# Editing a minibinder against a staphylococcal HNH endonuclease

The target is a NUMOD4 motif-containing HNH endonuclease from Staphylococcus, possibly just one domain of it: MVEIWKPISNYENKYEVSSLGRVRSLDRTFKRNGIDVHVRKRVLKAYNTKRGLTTVCLHDKGKQKTFKVHHLVALSFIGERPPGYQICHKNGNASDNRLDNLKYDTVSQNKIDCYRYGGKHGNGKLTIENVLNIRKLYSIGNYTQRELAVMFGVNQRAVFNIVNRKTFKYLNLDGSIEESETSIGVI

The starting minibinder is: QDYSYNDEYGEYLTRFERQMRDLLDVIQFLQRMAQRGELSPRQRRILRRAQRHLQRMQRRMRQ

The site spans helices and loops from target E129 to G153, plus L173 and D174, mixing charged residues with hydrophobic ones. All structures and binding effects here are predicted from modelled interfaces, not measured.

Each design is compared with the parent sequence, the best so far. The starting binder has no reliable pose on the target.

## 1. Would I regret ordering D25E with L47I?

Not really; predicted binding is about unchanged. These conservative edits, one in each binder helix, leave the pose unresolved, so there are no contacts to interpret. The parent sequence stays.

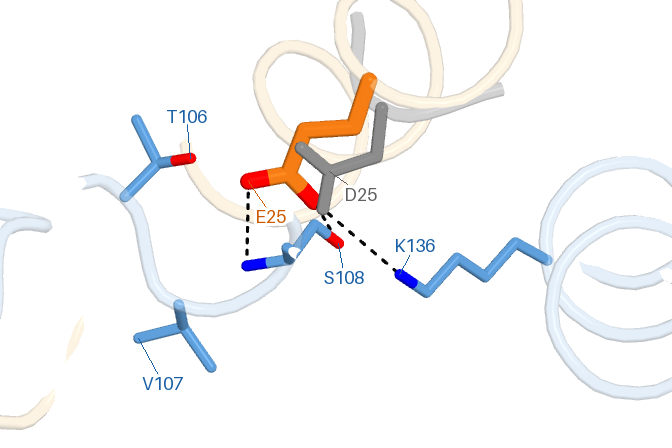
D25E near target T106, V107, S108 and K136, with the old side chain gray, the new one orange and target residues blue. In every panel, a dashed line is a polar contact in that particular model; the text goes by what most predictions agree on, which may be fewer bonds.

## 2. Is D22Y with M33Q a gain-of-binding variant?

Yes, it is predicted to gain binding, and a credible pose emerges. In the first helix, Y22 lies against target K136 and L173, while Q33 finds no consistent partner. An aromatic ring plausibly suits leucine and lysine's hydrocarbon stem better than aspartate does, though neither edit is tested alone. Both carry forward.

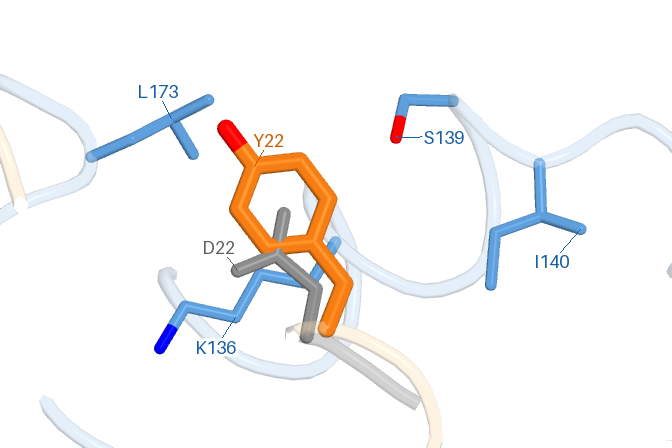
D22Y with target K136, S139, I140 and L173.

## 3. What's the verdict on L23M with A50Y?

Very unfavourable: predicted binding is much weaker, and the pose becomes unreliable. In the parent sequence, L23 rests on target I140 and second-helix A50 grazes target Y143. Either edit could disturb that fit, and both are dropped.

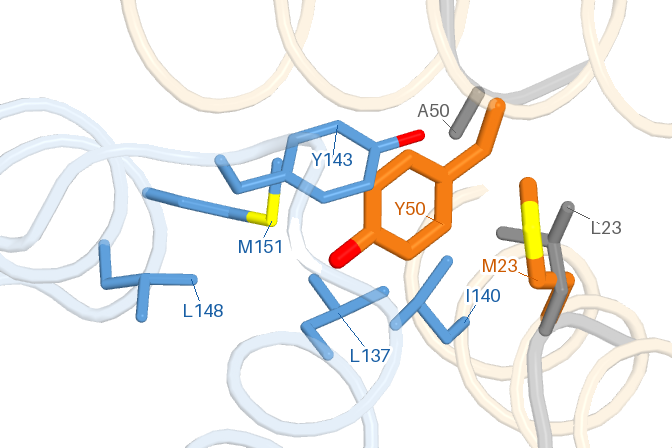
L23M and A50Y overlaid on the parent pose, near target L137, I140, Y143 and M151.

## 4. What happens when the binder carries I46M and L54Y?

Binding probably improves. In the second helix, I46 touches target V150 and M151, whereas M46 reaches Y143, E147 and M151. Methionine's flexible length may suit this patch, although Y54, with no regular target contact, could help indirectly.

Binder H53 also meets target Y143, while L23 leaves target I140 and Q43 loses its hydrogen bond to target V150 and its packing on M151. Both edits join the parent sequence.

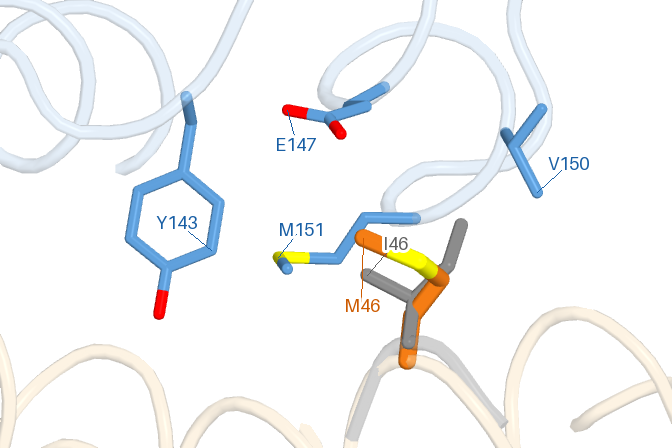
I46M with target Y143, E147, V150 and M151.

## 5. Does L30A with E38R compromise recognition?

Yes, in the prediction. First-helix L30 covers target M151, and alanine is presumably too short to do so. Loop position 38 stays off the target with either charge. Binder Q43 regains contacts with target V150 and M151, but F29 loses target N130. Neither edit is kept.

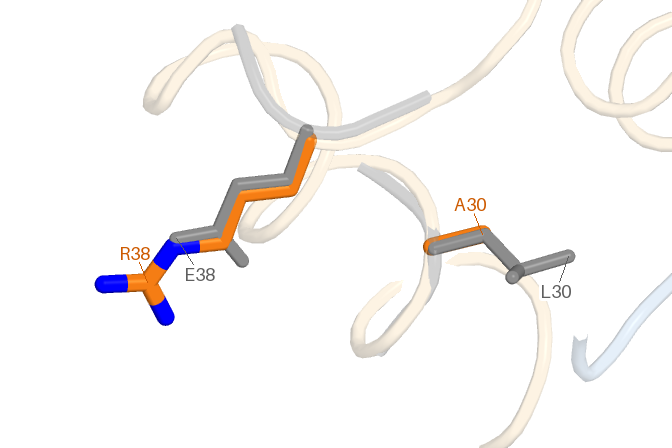
L30A and E38R, with no target residue close enough to draw.

## 6. Is E38D with R49K an order I'd regret?

Not really; modelled binding holds about level. Second-helix R49 forms a salt bridge with target E147, hydrogen-bonds to the N142 backbone and leans on Y143. Lysine keeps only the salt bridge, suggesting that charge matters most here. D38 remains uninvolved, and the parent sequence stands.

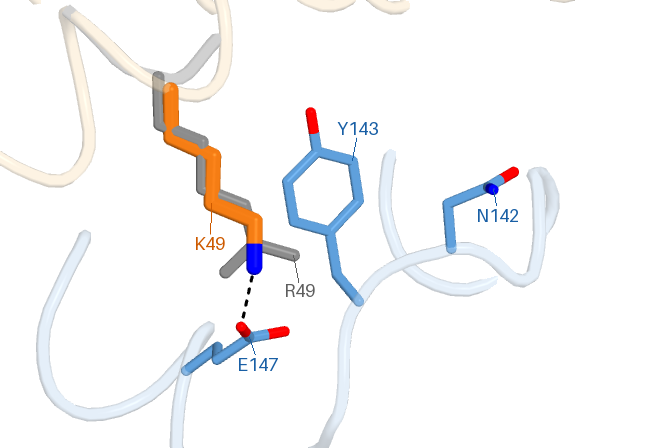
R49K with target N142, Y143 and E147.

## 7. Should Y5K with E8D count as a gain of binding?

No, it is predicted to be roughly neutral. In the binder's opening loop, E8 pairs with target K136 and touches D174; the shorter aspartate does neither, so these contacts seem dispensable. Position 5 has no lasting contact either way. Neither edit advances.

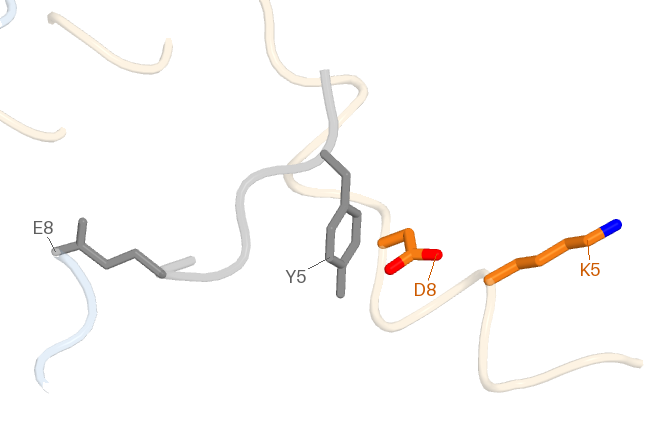
Y5K and E8D, with no target residue within drawing range.

## 8. What's the verdict on E8R with L30Y?

Strongly unfavourable, with far weaker predicted binding. R8 gives up E8's contacts and may be repelled by target K136. Y30 hydrogen-bonds to the backbone of target M151 and touches M151 and F152, yet binder F29, M46 and H53 lose contact with target N130, E147 and Y143, respectively. The larger ring may unseat its neighbours. Both edits are discarded.

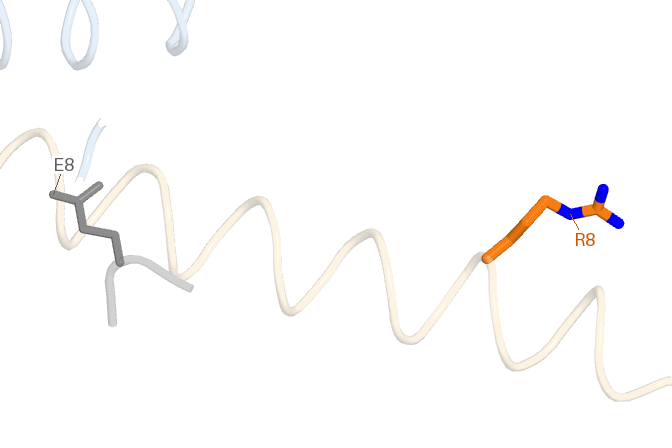
E8R, with no target residue near enough to show.

## 9. What happens to binding with D7F and F29H?

It probably deteriorates. First-helix F29 sits against target E129, N130 and F152. Histidine hydrogen-bonds to E129 and N130 but abandons F152, perhaps a poor trade for hydrophobic packing. In the loop, F7 loses D7's faint contact with target D174. The parent sequence stays.

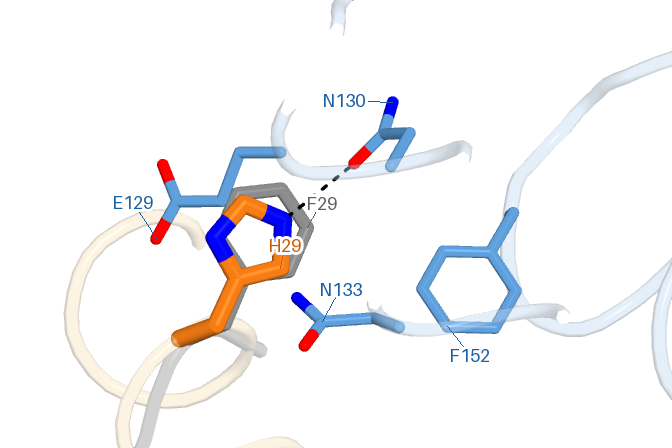
F29H with target E129, N130, N133 and F152.

## 10. Does Q43Y with A50I compromise recognition?

Yes, severely in the model, which no longer places the binder reliably. Second-helix Q43 hydrogen-bonds to the backbone of target M151, an arrangement tyrosine may be unable to copy. A50I also adds bulk beside target Y143, so this design cannot separate their effects. Both are dropped.

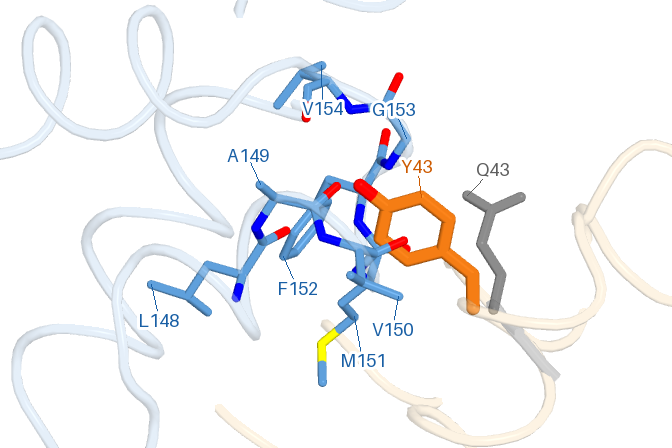
Q43Y overlaid on the parent pose, near target V150, M151, F152 and G153.

## 11. Would I regret ordering E8I with A50F?

Not really; computed binding is similar, though the pose shifts. I8 loses E8's contacts, while F50 fills space against target L137, Y143 and M151, showing that a ring can fit here.

Binder L23 and Q43 gain contacts, but F29 leaves target N130 and F152, and R32 loses its salt bridge to target E129. Gains and losses may cancel, and the parent sequence remains.

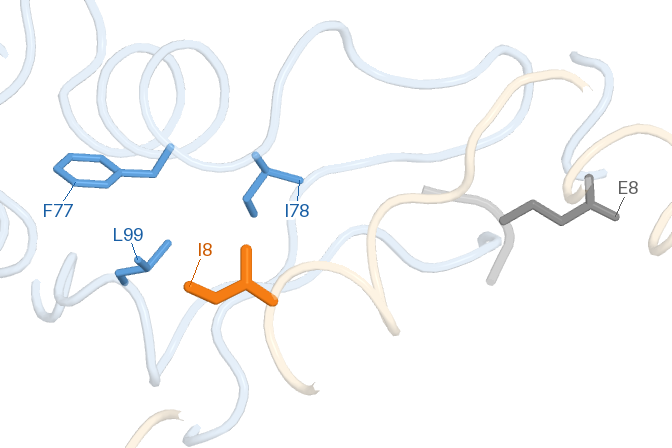
E8I with target F77, I78 and L99.

## 12. Is F29E with R49M a gain-of-binding variant?

No, it is predicted to lose binding heavily, with no dependable pose. E29 replaces the ring on target F152 and would put an acid near target E129. M49 removes the charge that pairs with target E147. Either could be costly, and neither is kept.

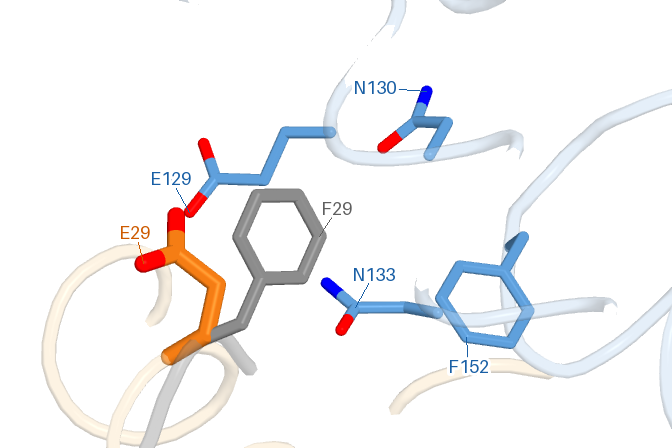
F29E overlaid on the parent pose, near target E129, N130, N133 and F152.

## 13. What's the verdict on R42L with R49I?

Unfavourable, with weaker predicted binding. Second-helix R42 rests on target V150, which leucine only brushes. I49 loses target E147 and N142 and merely skims Y143, again suggesting a need for positive charge. Binder E8 also loses its contacts and F29 leaves target N130, although Q43 adds packing on target M151. Both edits are dropped.

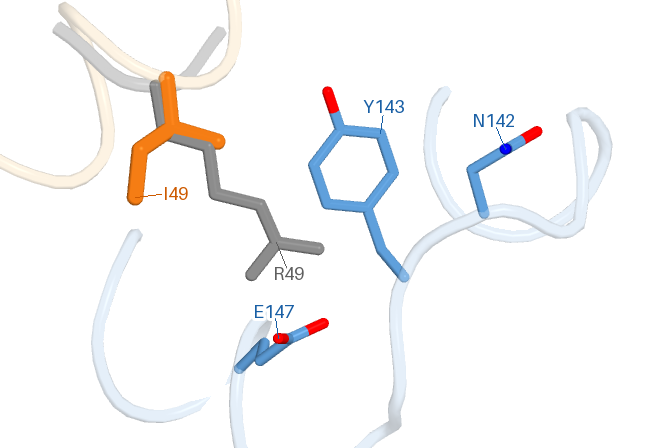
R49I with target N142, Y143 and E147.

## 14. What happens when the binder carries Y5P and D7T?

Binding probably stays level. Neither new loop residue engages the target. Binder E8 lets go of target K136 and D174, while Q43 gains packing on target M151. The loop again appears to contribute little, and the parent sequence stands.

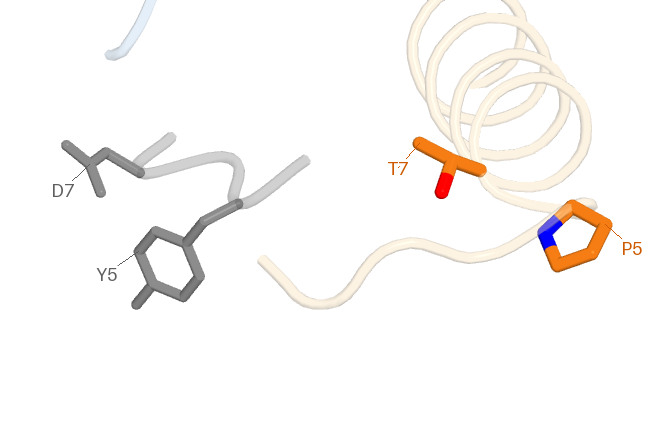
Y5P and D7T, with no target residue close enough to draw.

## 15. Does Q19D with Q35A compromise recognition?

No, predicted recognition improves. Both edits lie in the first helix. Position 19 touches target I140 before and after, position 35 has no persistent target contact, and binder F29 loses target N130. These contacts don't explain the gain. Both edits enter the parent sequence.

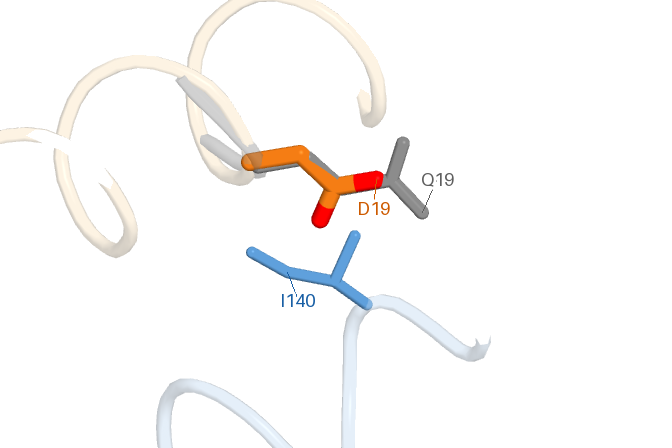
Q19D with target I140.

## 16. Is F29W with R32A something I'd regret ordering?

Probably; predicted binding gets worse. W29 keeps target E129 and F152, exchanges N133 for N130 and adds a hydrogen bond to E129. Nearby, A32 loses R32's salt bridge to that glutamate. Binder R15 and V26 gain contacts with target S139 and F152, respectively. The missing charge or the larger ring could be responsible, and neither edit is kept.

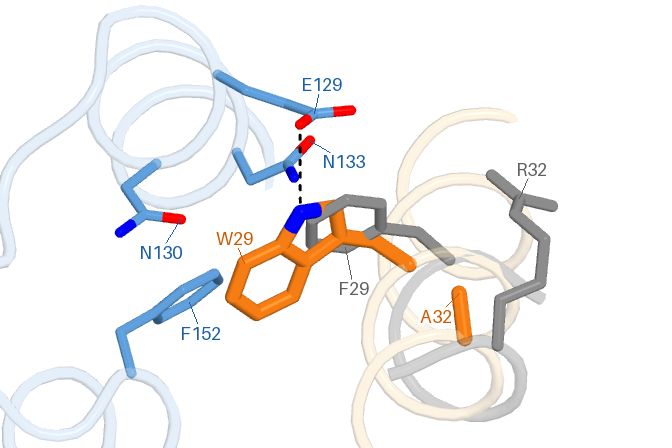
F29W and R32A with target E129, N130, N133 and F152.

## 17. Should A50I with Q51E count as a gain of binding?

No, modelled binding is about neutral. I50 packs against target Y143, which alanine only grazes, and position 51 stays out of contact. Binder L23 and Q43 gain contacts while M46 loses target V150. Tolerance of I50 here points toward Q43Y in design 10, although the parent sequence differs. Neither edit is adopted.

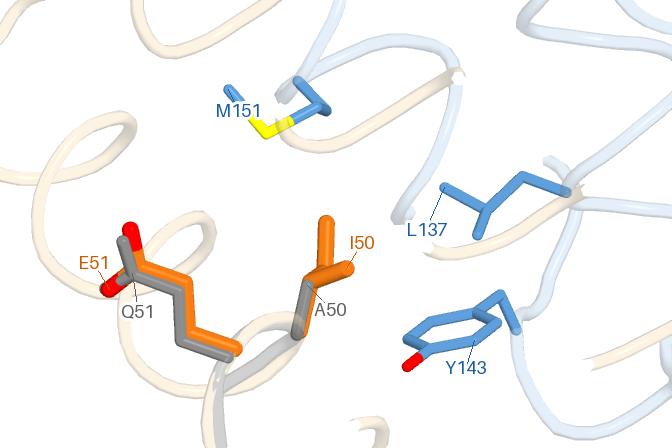
A50I and Q51E with target L137, Y143 and M151.

## What does this target want from a binder?

Design 15 is the best overall, with a confidently modelled interface and far better predicted binding than the start. It carries Q19D, D22Y, M33Q, Q35A, I46M and L54Y: QDYSYNDEYGEYLTRFERDMRYLLDVIQFLQRQAARGELSPRQRRMLRRAQRHYQRMQRRMRQ

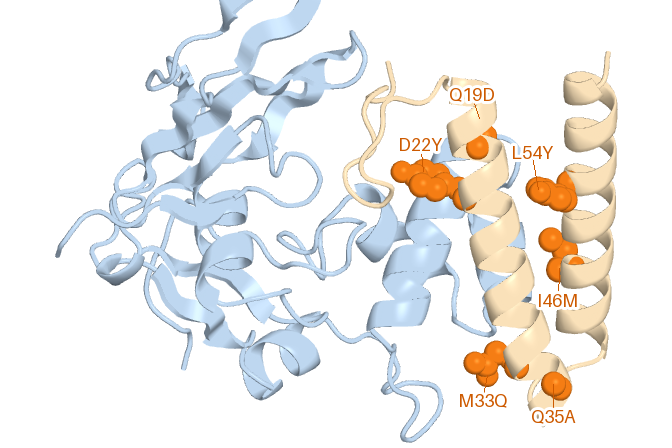
The final complex, with the target pale blue, the binder pale orange and side chains that differ from the start as orange spheres.

The predictions favour a hydrophobic centre: an aromatic Y22 against target K136, I140 and L173, phenylalanine at 29 against F152, a medium-sized L30 against M151, and a flexible M46 across E147, V150 and M151. Binder V26 adds packing on target N133 and L137.

Around that centre, they favour positive charge at binder 49 for target E147 and at 32 for E129, with D25 pairing with target K136. Binder R18 and Q43 hydrogen-bond to the backbone of target S139 and M151, respectively, while R42 rests on target V150 and H53 on Y143.

The binder's opening loop and position 50 tolerate several edits without predicted gain. Because edits come in pairs, individual blame is uncertain, but the predictions argue against replacing F29, shrinking or enlarging L30, putting tyrosine at 43, or removing the positive charge at 32 or 49.